Interviewer: The target is an HPr domain-containing protein from Collinsella: MITISHVILSPQGLHARPIAQLCRCALDHASAIAVATRGNEADARDMVALMGLDARAGDELIITVEGPDEEPCAAAVRELCATAL

The starting nanobody, numbered sequentially along its chain, is: QVQLQESGGGLVQAGGSLRLSCAASGRTSSINVMAWFRQTPGKEREFVAAIKLSSGGTLYADSVKGRLTISRGNAKNTVSLQMNVLKPDDTAVYYCAALERRGGRHRLYWGQGTQVTVSS

In silico complex, binder last:
């Protein structure tokens, strides 16, 4: 299990584009991706649940990656965080 | 309990338009997102669109390519789906969904669905 901490820098927060990117990343890997902030969590394959997190600029995301391909999956998540969040 | 009631489905010719509506009733205070899904026989339900009730922020599936628009209705906890330039491939049962957040958990409630049939 790999844990990633990221503070959202994008002024739009966790909006439609990064939600779609997270979901695509989760669908492209065998590992489970969970996204948590402010005491709420969502599976990254569930775009409606990610939207419901209501994560905004300045919020800390705690992202856990667990599965057989967790290393390349976590690398993809880190890249997504750096470029889109 | 949350109950969802869809309306506005029906038969329409290709190129036509329909407007679906959905109203949530019951214990709705913790509902923060409403959404539309659709399903054809033999396939899993497909996400179509979602909207945050507080902000109006929207999310769309790539498959609808800007032809479908979700919006909040005038009544509380009501959403609509404007469907333009309809294609036979849009034929499906359309389900309204509402996301409830309570504590650190969430639950998705479903309507009974409304049939949309697009003839060529």
């Amino acid at each position: 299990m790999i844990t990633i901490s990221h503070v959202i820098l994008s002024p739009q927060g966790l909006h439609a584009r990064p939600i779609a990117q997270l979901c695509r990343c989760a669908l492209d890997h065998a590992s489970a991706i969970a996204v948590a902030t402010r005491g709420n969590e969502a599976d990254a394959r569930d775009m409606v649940a990610l939207m419901g997190l209501d994560a905004r600029a300045g919020d800390e995301l705690i992202i856990t990656v667990e599965g057989p391909d967790e290393e390349p999956c976590a690398a993809a998540v880190r890249e997504l965080c750096a470029t889109a969040l | 309990q949350v109950q969802l009631q869809e309306s506005g489905g029906g038969l329409v010719q290709a190129g036509g338009s329909l407007r679906l509506s959905c109203a949530a009733s019951g214990r709705t205070s913790s509902i923060n997102v409403m959404a539309w899904f659709r399903q054809t026989p033999g396939k899993e339900r497909e996400f179509v669109a979602a909207i945050k009730l507080s902000s109006g922020g929207t999310l769309y599936a790539d498959s609808v390519k800007g032809r479908l628009t979700i919006s909040r209705g005038n009544a509380k906890n009501t959403v609509s789906l404007q469907m333009n330039v309809l294609k036979p491939d849009d034929t499906a049962v359309y389900y309204c969904a509402a996301l409830e957040r309570r504590g650190g958990r969430h639950r998705l409630y479903w309507g009974q669905g409304t049939q949309v049939t697009v003839s060529s």

Designer: Every structure and binding effect here is a computed estimate, and none has been measured.

Interviewer: What does V33A in the binder do to binding?

Designer: Predicted binding becomes far weaker. V33, in CDR1, rests against the target's helical residues V48 and M51, and with alanine there the complex has no reliable pose. Removing valine's methyl branches probably leaves a gap over this hydrophobic patch.

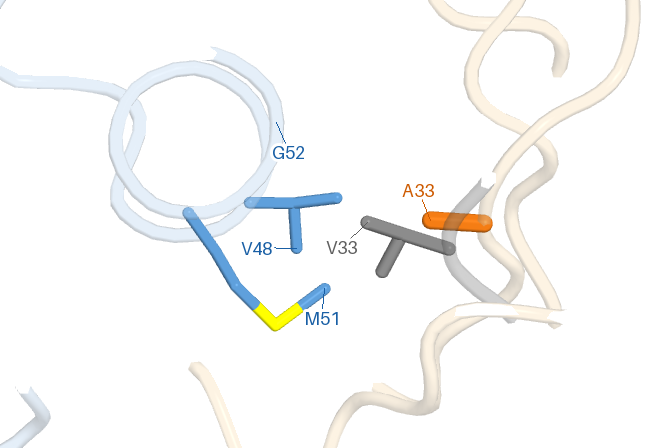
V33A near target V48, M51 and G52, with the old side chain gray, the new one orange and target residues blue. Each close-up shows one of several predicted models, with close polar atoms joined by dashes; the text goes by what most predictions agree on, which may be fewer bonds.

Interviewer: Does a design with V33L and A50F bind more tightly than the parent, our best so far?

Designer: No, it is predicted to be far weaker, with no dependable placement. Binder A50, in CDR2, lies against target M51, as V33 does. Enlarging both may crowd that methionine, though I can't separate their effects.

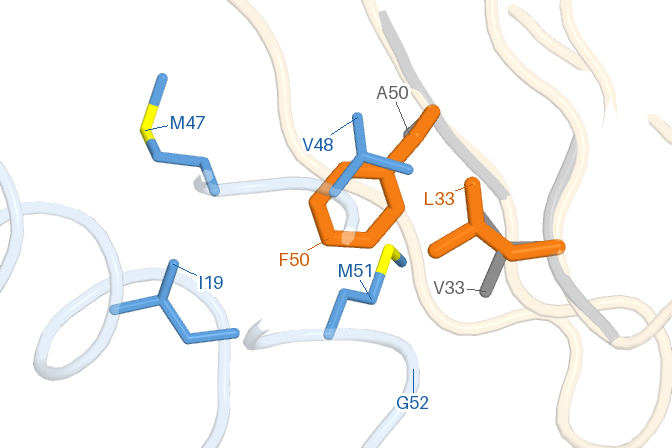
V33L and A50F laid onto the parent's pose, near target M47, V48 and M51.

Interviewer: What is the expected outcome of A35P, A50K and T58S?

Designer: Likely a large loss. In the parent, binder A35 grazes target V48, A50 meets M51, and T58 brushes A16 and M51. The variant doesn't dock convincingly. Proline could disturb the nanobody's strand, and lysine brings charge to a greasy surface, but no single swap can be blamed.

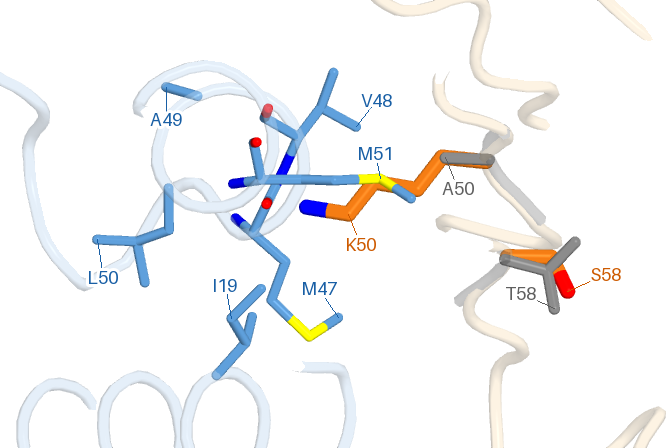
A50K and T58S laid onto the parent's pose, near target M47, V48 and M51.

Interviewer: What consequence does L59V have?

Designer: Modelled binding falls sharply. L59, in CDR2, nestles against target A16, M47 and M51, and the valine variant has no trustworthy pose. Valine is also hydrophobic, but it is shorter and branches closer to the backbone, so it probably can't span those residues.

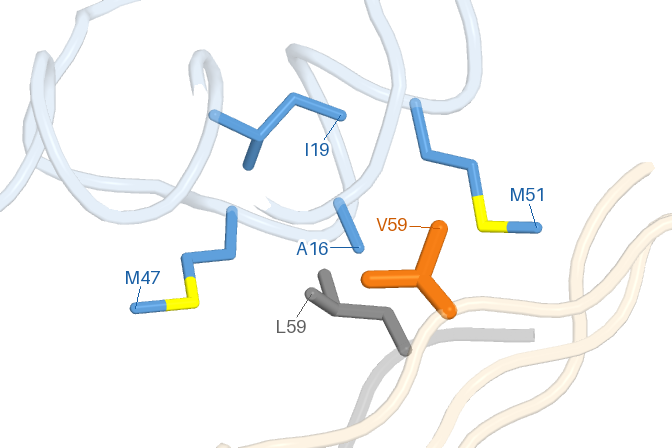
L59V near target A16, I19, M47 and M51.

Interviewer: Do A50Y, I51L and H106Y tighten binding?

Designer: No, the prediction is far weaker, and the pose becomes uncertain. Binder I51 only skims target M51 in the parent, while H106, in CDR3, hydrogen bonds to the backbone of target E41. I suspect crowding from a ring in place of A50, but the other swaps could contribute.

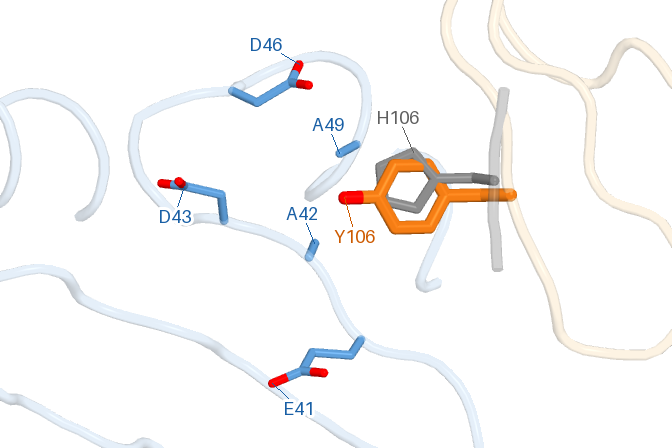
H106Y near target E41, D46 and A49.

Interviewer: How should K52R with G104F compare with the parent?

Designer: Likely improved, and this design becomes the parent. In CDR2, R52 keeps lysine's packing on target M51 and its salt bridge with D54. It also lies against D54 and hydrogen bonds to M51's backbone, which suits arginine's broad, donor-rich tip.

In CDR3, G104 made only glancing contact. F104 covers target A36, G39, N40 and E41, and its backbone bonds to N40 and to E41's backbone. The backbones of binder G103 and R105 also bond to N40. Either swap, or both, could account for the gain.

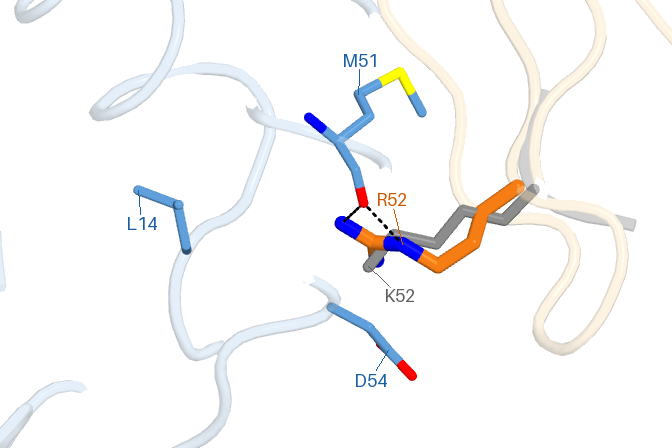
K52R near target L14, M51 and D54.

Interviewer: What effect does L108Y have?

Designer: Predicted binding becomes stronger, so Y108 is carried forward. Leucine at this CDR3 position hardly reached target V48. Tyrosine lays its ring against V48 and D46 and hydrogen bonds to D46, a good match for a spot where a hydrophobic residue adjoins an acid. That apparently outweighs the loss of binder A50's packing on target M51.

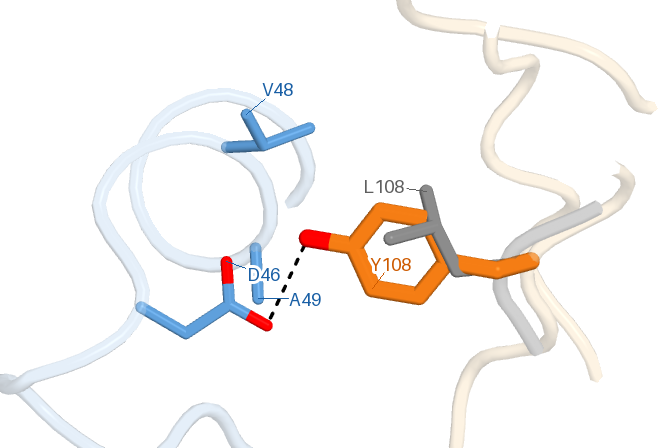
L108Y near target D46, V48 and A49.

Interviewer: Is binding tighter with N32L and G103L?

Designer: No, it is predicted to be essentially unchanged, so the parent stays. In CDR1, L32 trades asparagine's hydrogen bond to the backbone of target G52 for packing there. L103 loses glycine's backbone bond to target N40. Binder H106 gains packing on N40 and G52, while R101 lets go of target R38 and N40, and F104 of A36. The gains and losses may cancel.

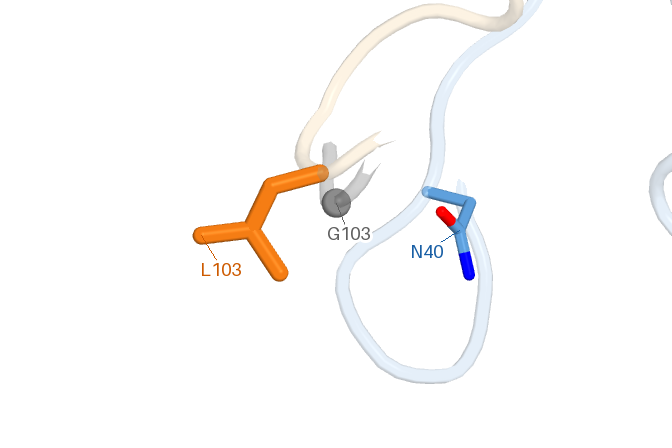
G103L beside target N40.

Interviewer: What do you expect from R101Y?

Designer: Likely comparable binding, and it isn't kept. R101, in CDR3, touches target N40 and bonds to R38's backbone, but that puts positive charges close together. Tyrosine removes the repulsion, lies across target N40, G52 and L53, and bonds to A49's backbone. Binder L99 also reaches A49. However, the backbones of binder residues 103 to 105 lose their bonds to N40, which may offset the benefit.

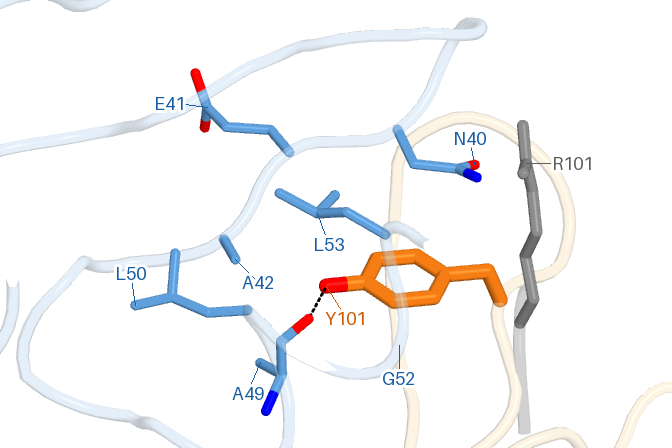
R101Y near target N40, A49, G52 and L53.

Interviewer: And what does R101D do?

Designer: Binding becomes weaker in the prediction. Aspartate also removes the like-charge pairing with target R38, and it hydrogen bonds to N40, but it forms no salt bridge. Binder F104 loses its packing on target A36 and its backbone bonds to N40 and E41. Unlike tyrosine, this short side chain seems to offer too little surface to compensate.

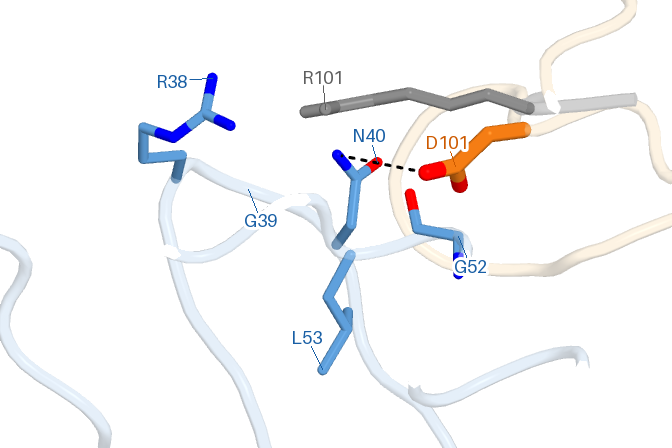
R101D near target R38, G39 and N40.

Interviewer: Does combining N32S, R101Y and H106Q give tighter binding?

Designer: No, computed binding is weaker. Y101 makes the same contacts as before, and the loop again loses its backbone bonds to target N40. S32 gives up the hydrogen bond to target G52, and Q106 only brushes A49 and E41, whereas histidine sat against A49. Since R101Y alone is about neutral, the cost probably involves one or both of its companions.

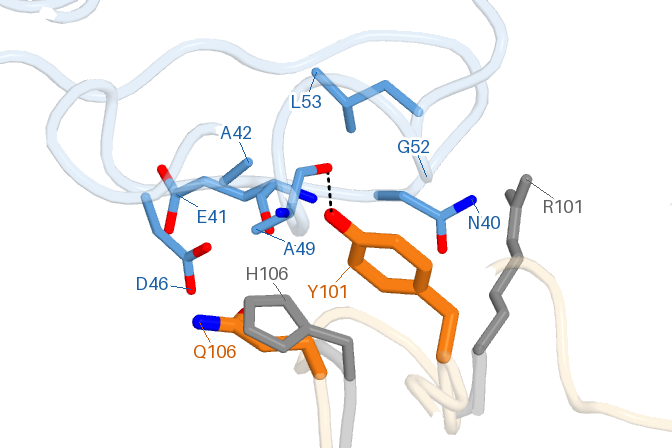
R101Y and H106Q near target N40, E41, A49 and G52.

Interviewer: What is the outlook for N32T, F104I and R105P?

Designer: Likely much impaired. T32 loses the bond to target G52. I104 still touches target N40 and E41, but without the backbone bonds or the reach to A36 and G39. P105 has no lasting contact, and proline lacks the backbone NH that could donate to N40. Binder R101 also loses its bond to target R38. A distorted CDR3 is plausible, though no swap is isolated.

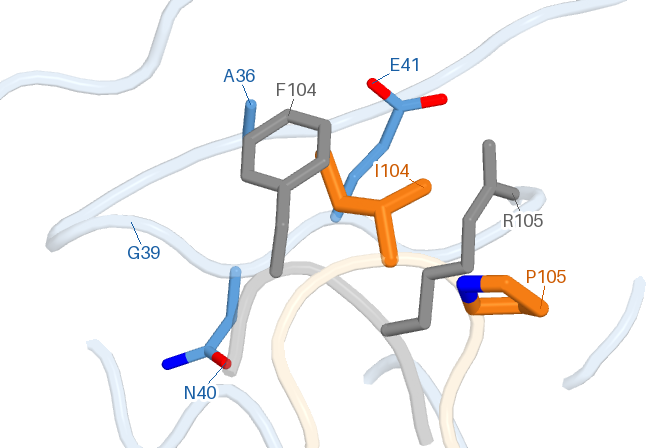
F104I and R105P near target A36, G39, N40 and E41.

Interviewer: What consequence do N32S, R101Y and F104G have together?

Designer: Predicted binding becomes stronger, making this the new parent. S32 only grazes target G52. Y101 covers target N40, G52 and L53 and bonds to A49's backbone, and binder L99 picks up A49. Back to glycine, position 104 loses the ring's packing but keeps its backbone pairing with target E41. The loop's backbone bonds to N40 disappear.

The contacts alone don't explain the gain. The weaker design with N32S and R101Y had F104 and Q106, so perhaps Y101 fits best with a flexible glycine at 104 and histidine retained at 106.

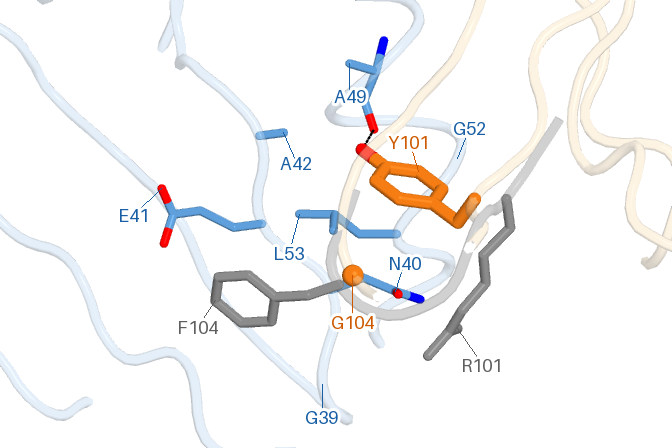
R101Y and F104G near target N40, E41, A49, G52 and L53.

Interviewer: Does S32G with S54E bind more tightly?

Designer: No, it is modelled as about the same, and the parent stands. G32 drops an already faint contact with target G52. In CDR2, S54 hydrogen bonds to target D54, and glutamate replaces that bond with neighbouring negative charges. Binder A50 regains packing on target M51. I would expect a penalty from the charges, but a flexible, exposed glutamate may soften it.

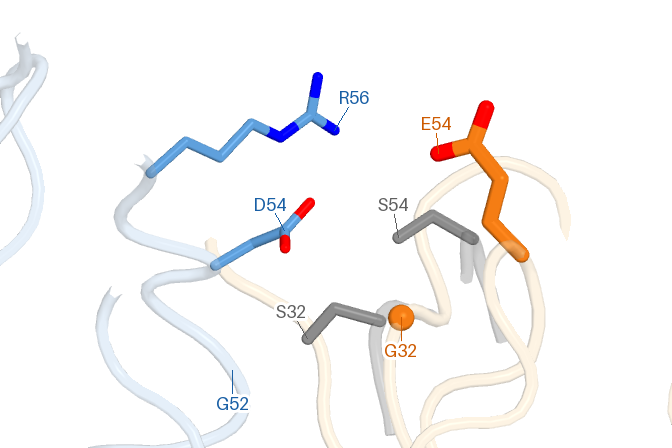
S54E and S32G near target G52, D54 and R56.

Interviewer: How is Y108T expected to fare?

Designer: Likely impaired. Threonine makes no stable contact, so the hydrogen bond to target D46 and the packing on D46 and V48 all go, although binder A50 returns to target M51. Threonine has a hydroxyl too, but apparently too short a reach. Together with the leucine comparison, this suggests the site rewards both length and a polar tip.

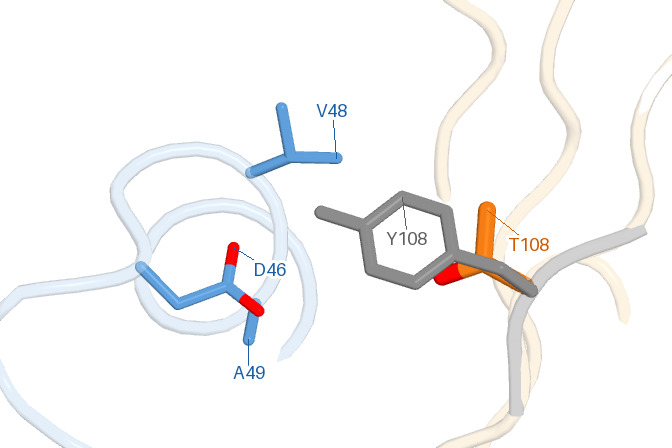
Y108T near target D46, V48 and A49.

Interviewer: What happens with A50S and Y108F?

Designer: Predicted binding becomes far weaker, with no credible pose. Phenylalanine can't make tyrosine's hydrogen bond to target D46, and serine puts a hydroxyl where binder A50 lightly touches the hydrophobic V48 and M51. Leucine and threonine at 108 both allow docking without that bond, so I suspect A50S or the combination.

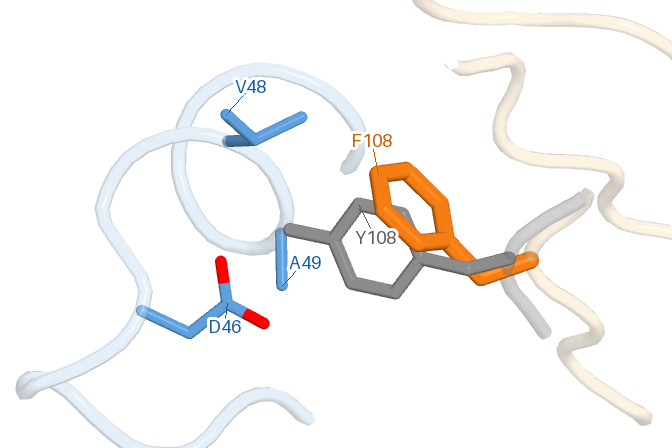
Y108F laid onto the parent's pose, near target D46, V48 and A49.

Interviewer: Does L99P bind more tightly than the parent?

Designer: No, it is predicted to bind more weakly. L99, in CDR3, lies on target V48 and A49, while proline keeps only V48. Binder S32 gains a bond to target G52's backbone, V33 gains packing on G52, and Y101 on A49. These evidently don't compensate, perhaps because proline also constrains the base of the loop.

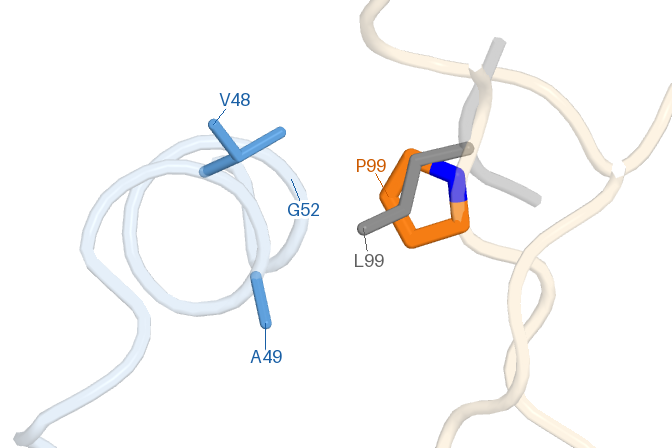
L99P near target V48, A49 and G52.

Interviewer: Which design is best overall?

Designer: The one carrying N32S, K52R, R101Y and L108Y, with position 104 back at its original glycine. It is predicted to bind far better than the start, with a confidently modelled interface.

Its sequence is: QVQLQESGGGLVQAGGSLRLSCAASGRTSSISVMAWFRQTPGKEREFVAAIRLSSGGTLYADSVKGRLTISRGNAKNTVSLQMNVLKPDDTAVYYCAALEYRGGRHRYYWGQGTQVTVSS

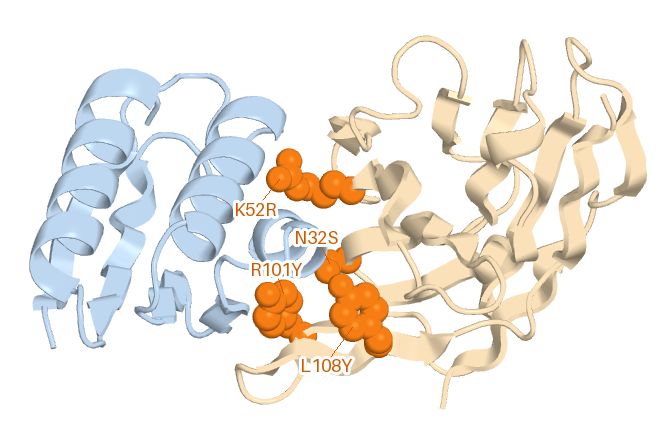
The final complex, with the target pale blue, the binder pale orange and side chains that differ from the start as orange spheres.

Interviewer: What does this target want from a binder?

Designer: The predictions favor a close hydrophobic fit around the target's helical M47, V48, A49 and M51. Binder V33, L59 and L99 supply it, along with framework F37 and F47. Shortening V33 or L59 is very costly, and proline is a poor substitute for L99. Alanine looks safest at binder position 50, since every design replacing it loses its pose, though always alongside other swaps.

Around that core, they favor side chains that both pack and hydrogen bond: binder R52 at target M51 and D54, Y108 at D46 and V48, and Y101 across N40, G52 and L53, bonded to A49's backbone. Y101 pays off only in combination, in a CDR3 where G104 pairs with target E41's backbone and H106 rests on A49. Binder positions 32 and 54 appear more tolerant.

The predictions argue against short polar residues at binder positions 101 and 108, and for caution with prolines in CDR3 or added bulk and polarity against target M51.